User: The target is an SRPBCC family protein from Halobacteria: MPTFEHTIDVAAPVEHVSEFMTDPANWPRTHASISQLEITESSDDETRMDATFRVLGIGNEGEMVQRILEPDAHVEVSFESDGLSGTADYRYSESDGVTTIVEFVDYEFGDSLLDRIMEPVAKRYNERQFRHSLESSKELIEAELAENERMAAA

The starting binder is a 94-residue minibinder: EAKRLFERIIEELFRKVDTGELELSRIDLEFIIDLAEAVLNQAPDSPEAEALRAFVRELKRLVDAAPDGEPDEYFHELAKANKDRFLEIFERFR

A model of the two together, with the target as the first chain:
Amino acid sequence: MPTFEHTIDVAAPVEHVSEFMTDPANWPRTHASISQLEITESSDDETRMDATFRVLGIGNEGEMVQRILEPDAHVEVSFESDGLSGTADYRYSESDGVTTIVEFVDYEFGDSLLDRIMEPVAKRYNERQFRHSLESSKELIEAELAENERMAAA
Amino acid sequence: EAKRLFERIIEELFRKVDTGELELSRIDLEFIIDLAEAVLNQAPDSPEAEALRAFVRELKRLVDAAPDGEPDEYFHELAKANKDRFLEIFERFR
């Protein structure tokens, strides 16, 4: 099963980063591949969602489950659709007002019979999409903090 | 075969761009370039294959030269500017 890992630093406290990253309402803003998302069940440590995924304009329906394994430290998101299934594991740590996010993804392309030519291309595309989503989250989080500081100073 | 899959992907993708259903990103262009290269690596040598290789190489150079942080609109316009020439070269390759 293919895996990859990304690490990114966000200039924000870990509680703020975690709150942003674990709020599914933010995911369509940071994930180009998520066009619609509906929470179907929610508890203190688990959120279940139906999602519409779009890749190159091709949509398919899937499910996601977020599990808070350790608040502000460890969160797991599982995803399941016809084209892609797997888990994204997020670990957070903070030093001097900077949060480090380690994203580890373990996935599998669905039962579609990808040929030997397509598979490496699809792998690179998927890895780039996850990295871009993480970078987009960083940008939005840091912009929110900058706005909050302006508002507080006024 | 990979060539036929590539043809179907390209046709559907540009149809969606023309109708406004899809705005291409940097990552989408990189996918198209990677797929074209993979298909061409399996293709017999021919003047048509060489023409497509040269075009794909140039498109990759343009994407790689783009400044970091360019918005999706930049890459969408890049794709639109090169669409007709790509399709012309691709038709000869088919």

How does it sit?

Expert: All structures and binding changes here are computational predictions, not observations. The binder's second helix lays Ile27, Phe31 and Leu35 along a target helix, between Met118 and His132, while its Glu30 and Asp34 pair with target arginines. The binder's first helix reaches the target's Ile117, Met118 and the loop bearing Leu56 and Gly57.

User: What does E30P do?

Expert: It is predicted to be severely damaging. Binder Glu30 forms a salt bridge with target Arg128, and with proline no reliable complex emerges. Proline removes the charge and probably distorts the helix.

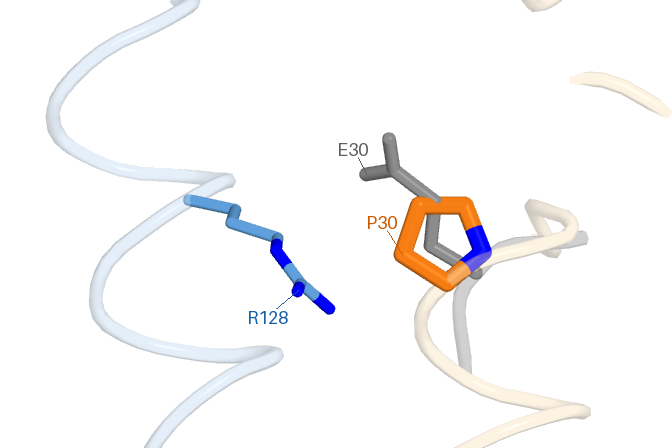
E30P overlaid on the parent's pose near target Arg128, with the old side chain gray, the new orange and target residues blue. Only one of the repeated predictions is pictured each time, with dashes for its possible hydrogen bonds; the text follows the consensus of the predictions, so the two can differ.

User: And D34N?

Expert: This substitution is predicted to be damaging. Binder Asp34 pairs with target Arg124 and Arg128, whereas the similarly sized but neutral asparagine only touches Val121. Binder Glu30 also stops packing against Arg128.

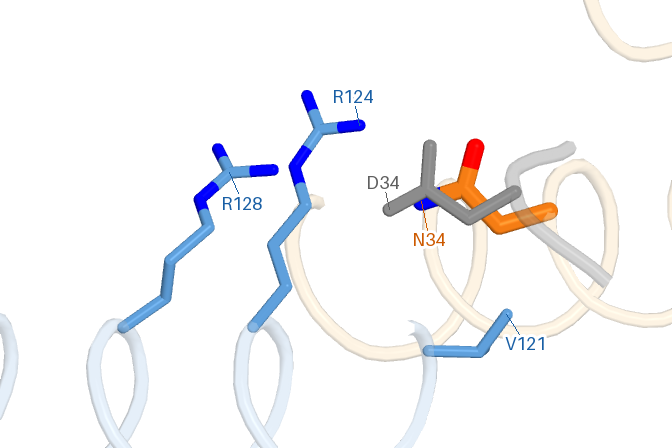
D34N beside target Val121, Arg124 and Arg128.

User: What about E1G/F6I/L13A?

Expert: The combination is predicted to be advantageous and becomes the parent. Binder Ile6 meets the target's hydrophobic Ile117 and Met118, where Phe6 has no stable contact. Ala13 only grazes target Leu56, which Leu13 packs against, and position 1 makes no lasting contact either way. Binder Phe31 gains target Val55, and Leu35 gains Val121. Better packing may explain the gain, but no single substitution can be credited.

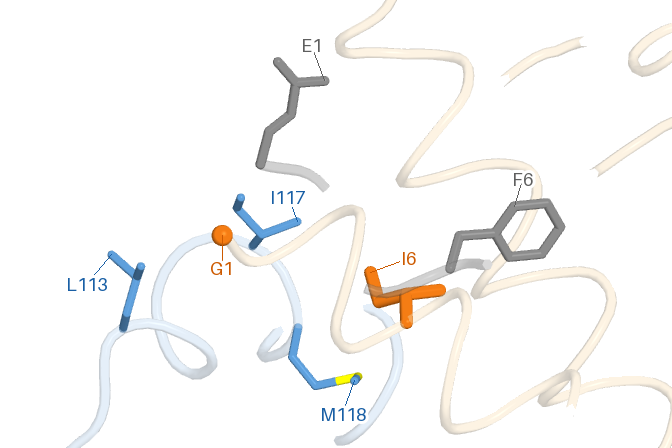
F6I and E1G, with target Leu113, Ile117 and Met118.

User: How does D28E fare?

Expert: It is predicted to be advantageous, so it is carried forward. Like Asp28 in the binder's second helix, glutamate rests against target Leu56, but it adds a hydrogen bond to that residue's backbone. The extra methylene probably supplies the reach.

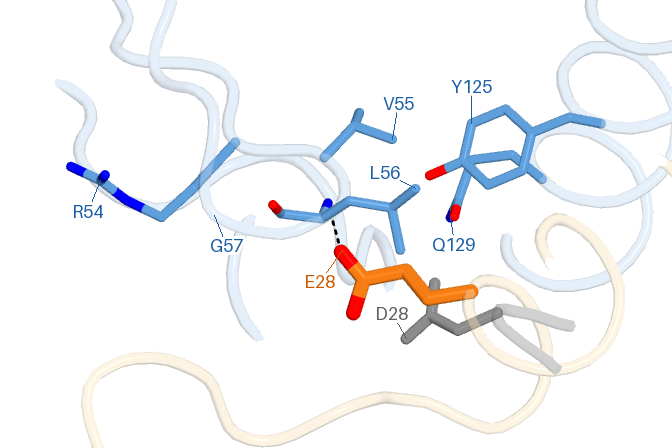
D28E with target Arg54 to Gly57, Tyr125 and Gln129.

User: What happens with D34S?

Expert: Serine is predicted to be very damaging. It keeps the contact with target Val121 but loses both arginine salt bridges, suggesting that a merely polar group cannot replace the binder's aspartate.

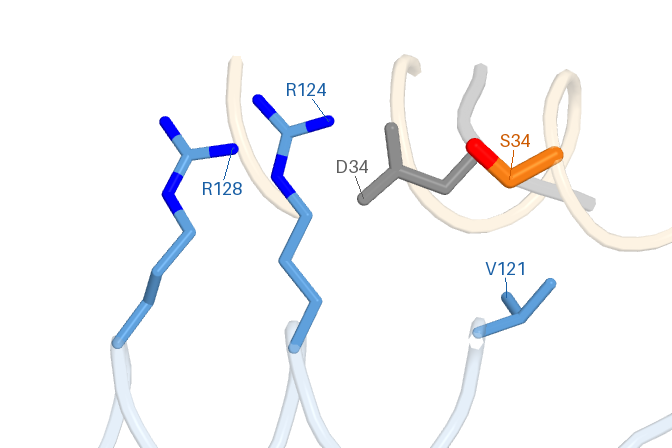
D34S near target Val121, Arg124 and Arg128.

User: And L22Y/F31Q/L35A?

Expert: This candidate is predicted to be severely damaging, with no dependable pose. In the parent, Leu22 covers target Leu56, Phe31 spans Val55, Leu56, Val121 and Tyr125, and Leu35 meets Met118 and Val121. Polar glutamine and small alanine probably strip this hydrophobic core, though the three effects cannot be separated.

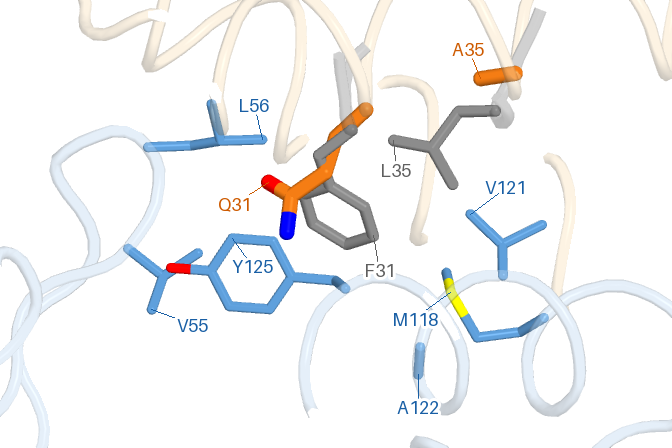
F31Q and L35A overlaid on the parent's pose, with target Val55, Leu56, Met118, Val121 and Tyr125.

User: What about L22N/E28Y/F31L?

Expert: These too are predicted to be highly damaging together. Binder Asn22 lets go of target Leu56, Tyr28 loses the backbone hydrogen bond and only brushes Tyr125, and Leu31 keeps Leu56 and Tyr125 but not Val55 or Val121. Binder Lys16 also approaches the like-charged target Arg54.

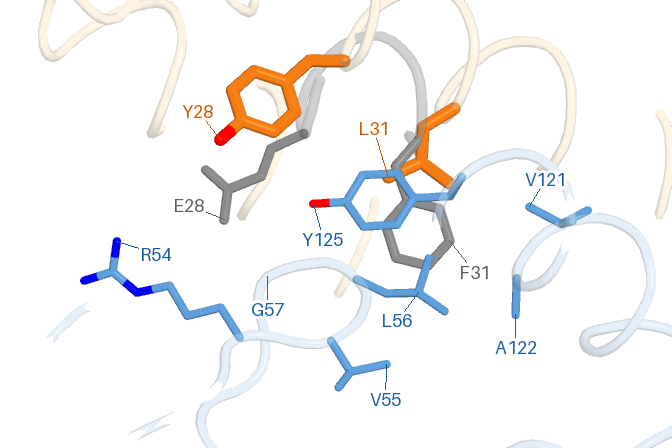
F31L and E28Y, with target Arg54 to Gly57, Val121 and Tyr125.

User: Does I32V matter?

Expert: It is predicted to be tolerated, leaving the parent in place. Binder Val32 touches target Leu56 as isoleucine does. Binder Ala13's contact with Leu56 and Lys16's hydrogen bond to Gly57 disappear at little apparent cost.

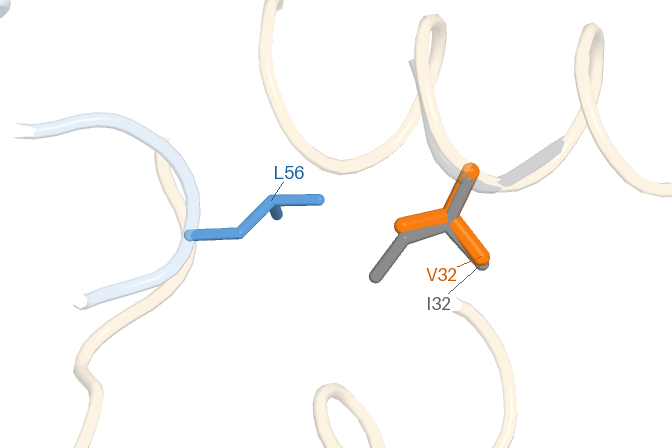
I32V next to target Leu56.

User: And E28I?

Expert: Isoleucine is predicted to be strongly damaging. It still lies against target Leu56 but cannot make glutamate's hydrogen bond, and binder Ala13 loses Leu56. Hydrophobic contact alone seems insufficient here.

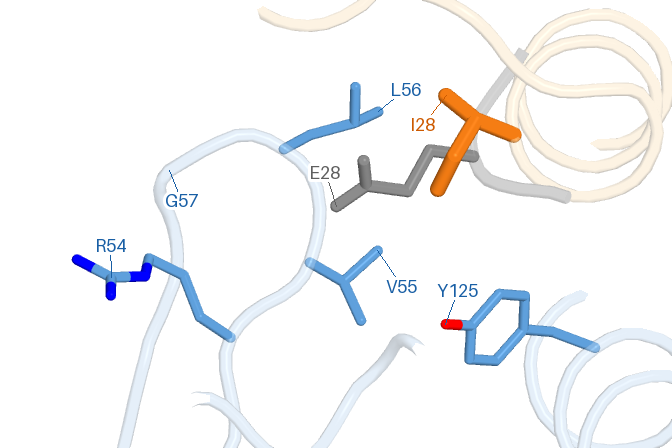
E28I with target Arg54 to Gly57 and Tyr125.

User: What does E91R do?

Expert: The charge reversal is predicted to be tolerated, with no gain to carry forward. Neither side chain, on the binder's fourth helix, engages the target steadily.

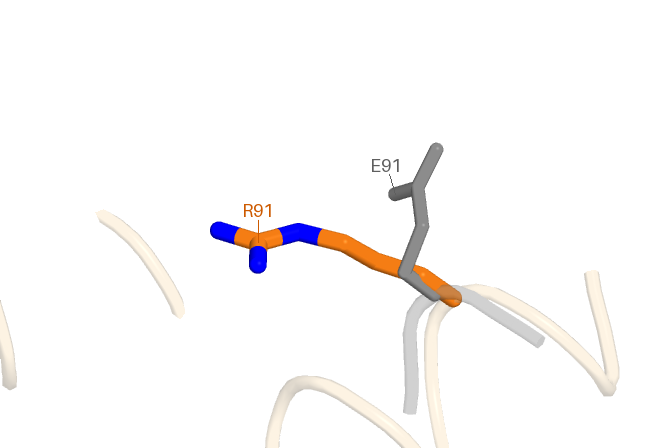
E91R, with no target residue close enough to draw.

User: How about I9Y/K16T/Q42D?

Expert: The set is predicted to be damaging. Binder Tyr9 packs against target Val55, Leu56, Ile58 and Met118, far more than Ile9 does, and Asp42 turns a hydrogen bond with Arg116 into a salt bridge. However, Thr16 loses target Gly57, Glu28 its backbone bond, Phe31 its Val55 contact and Asp34 its bridge to Arg128. The new contacts apparently do not repay these losses.

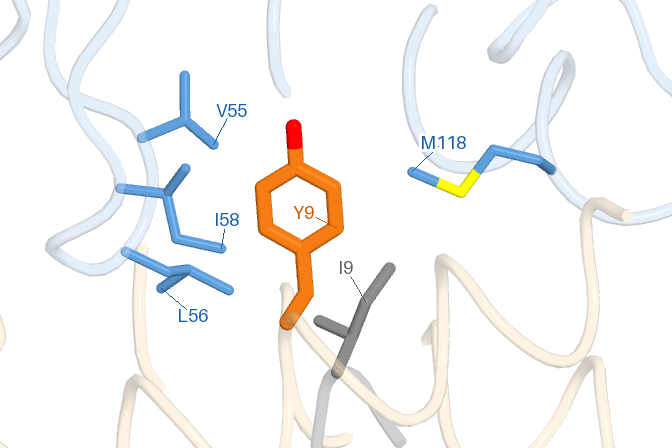
I9Y among target Val55, Leu56, Ile58 and Met118.

User: And D34Q?

Expert: Glutamine is predicted to be severely damaging, and no convincing pose results. Like asparagine and serine, it lacks the charge that binder Asp34 offers target Arg124 and Arg128, the likely common cause.

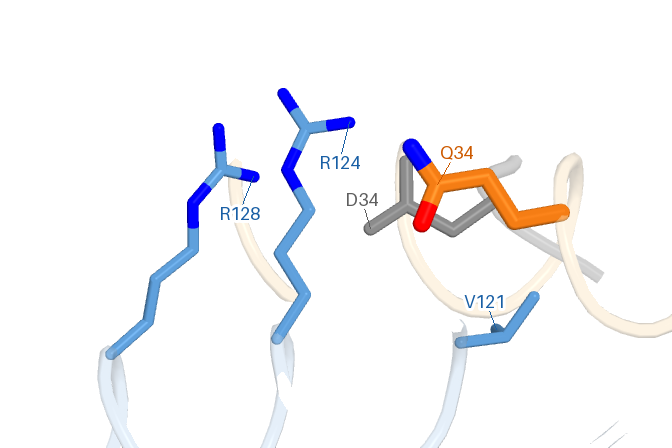
D34Q with target Val121, Arg124 and Arg128.

User: What about Q42Y?

Expert: It is predicted to be tolerated, and the parent stays. Binder Tyr42 trades glutamine's hydrogen bond with target Arg116 for packing and keeps Ile117, while binder Ile27 loses target Gln129. The exchange seems roughly even.

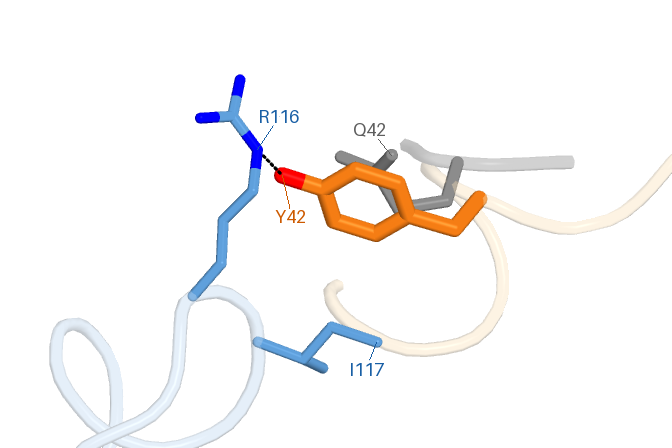
Q42Y beside target Arg116 and Ile117.

User: How does K16E/E28D/E30D fare?

Expert: This candidate is predicted to be damaging. Binder Glu16 loses lysine's hydrogen bond to target Gly57, and Asp28 bonds to Tyr125 instead of the Leu56 backbone. Asp30 still pairs with target Arg128, but Asp34 no longer does. Undoing D28E plausibly accounts for part of the loss.

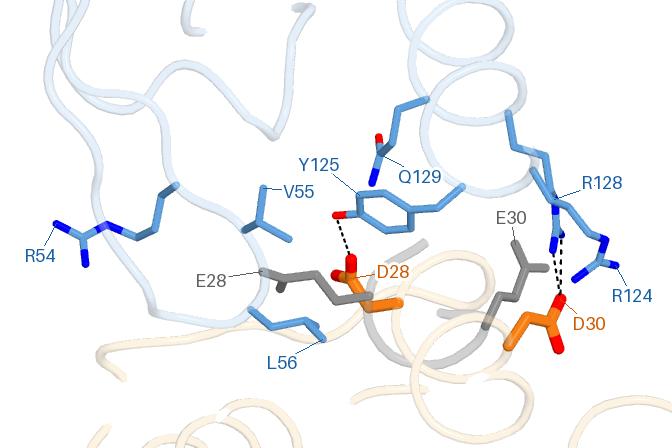
E28D and E30D, with target Arg54 to Leu56, Arg124, Tyr125, Arg128 and Gln129.

User: And L24F/I27M/L35M?

Expert: Together they are predicted to be very damaging. Binder Phe24 loses leucine's faint contact with target Leu56, Met27 keeps Tyr125, Arg128 and Gln129 but misses His132, and Met35 retains Met118 and Val121. Binder Glu28's backbone bond also goes. These modest changes do not clearly explain so large a drop.

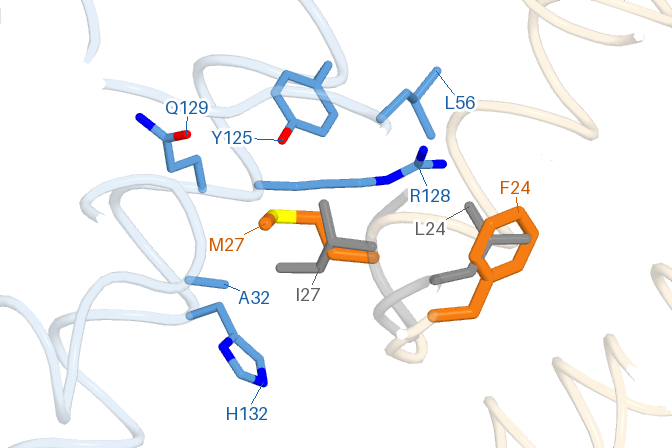
I27M and L24F, with target Ala32, Leu56, Tyr125, Arg128, Gln129 and His132.

User: What happens with E28P?

Expert: Proline is predicted to be damaging. It forfeits the hydrogen bond and hardly reaches target Leu56. The binder shifts, gaining contacts from its Arg4 and Leu5 to target Asp111, Ser112 and Asp115, but losing others from Ala2, Ile6 and Ala13.

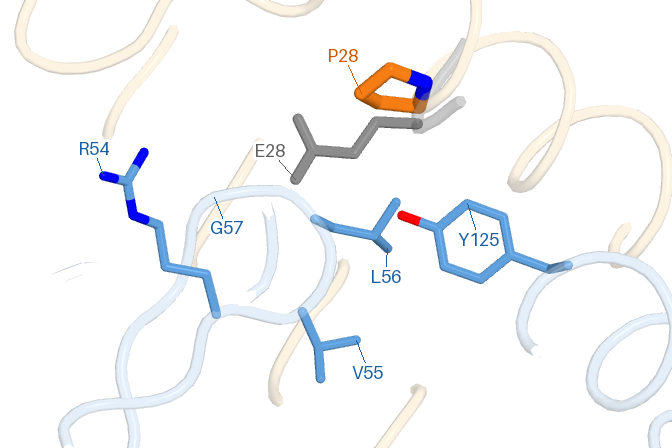
E28P with target Arg54 to Gly57 and Tyr125.

User: Which design comes out best?

Expert: The one carrying E1G/F6I/L13A/D28E, which is predicted to bind far better than the start, with a confidently modelled interface: GAKRLIERIIEEAFRKVDTGELELSRIELEFIIDLAEAVLNQAPDSPEAEALRAFVRELKRLVDAAPDGEPDEYFHELAKANKDRFLEIFERFR

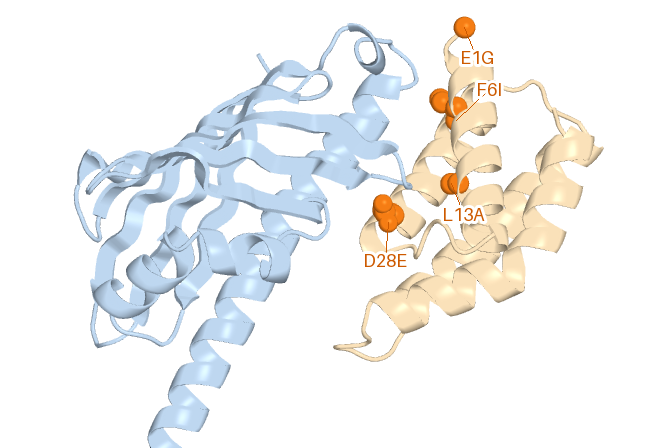
The final complex, target pale blue and binder pale orange, with side chains that differ from the start as orange spheres.

User: So what does this target want from a binder?

Expert: The predictions favor hydrophobic cover for the target's Val55, Leu56, Ile117, Met118, Val121 and Tyr125. Binder Phe31 sits at the center, flanked by Ile6, Leu22, Ile27 and Leu35, though these are only varied in combinations.

The clearest preferences are polar: aspartate at binder position 34 for target Arg124 and Arg128, and glutamate at 28 for the Leu56 backbone. An acid at 30 also pairs with Arg128. Binder positions 32, 42 and 91 accept the substitutions tried.

The predictions argue against neutral residues at 34, isoleucine at 28, proline at 28 or 30, and combinations that shrink the hydrophobic core or make it polar.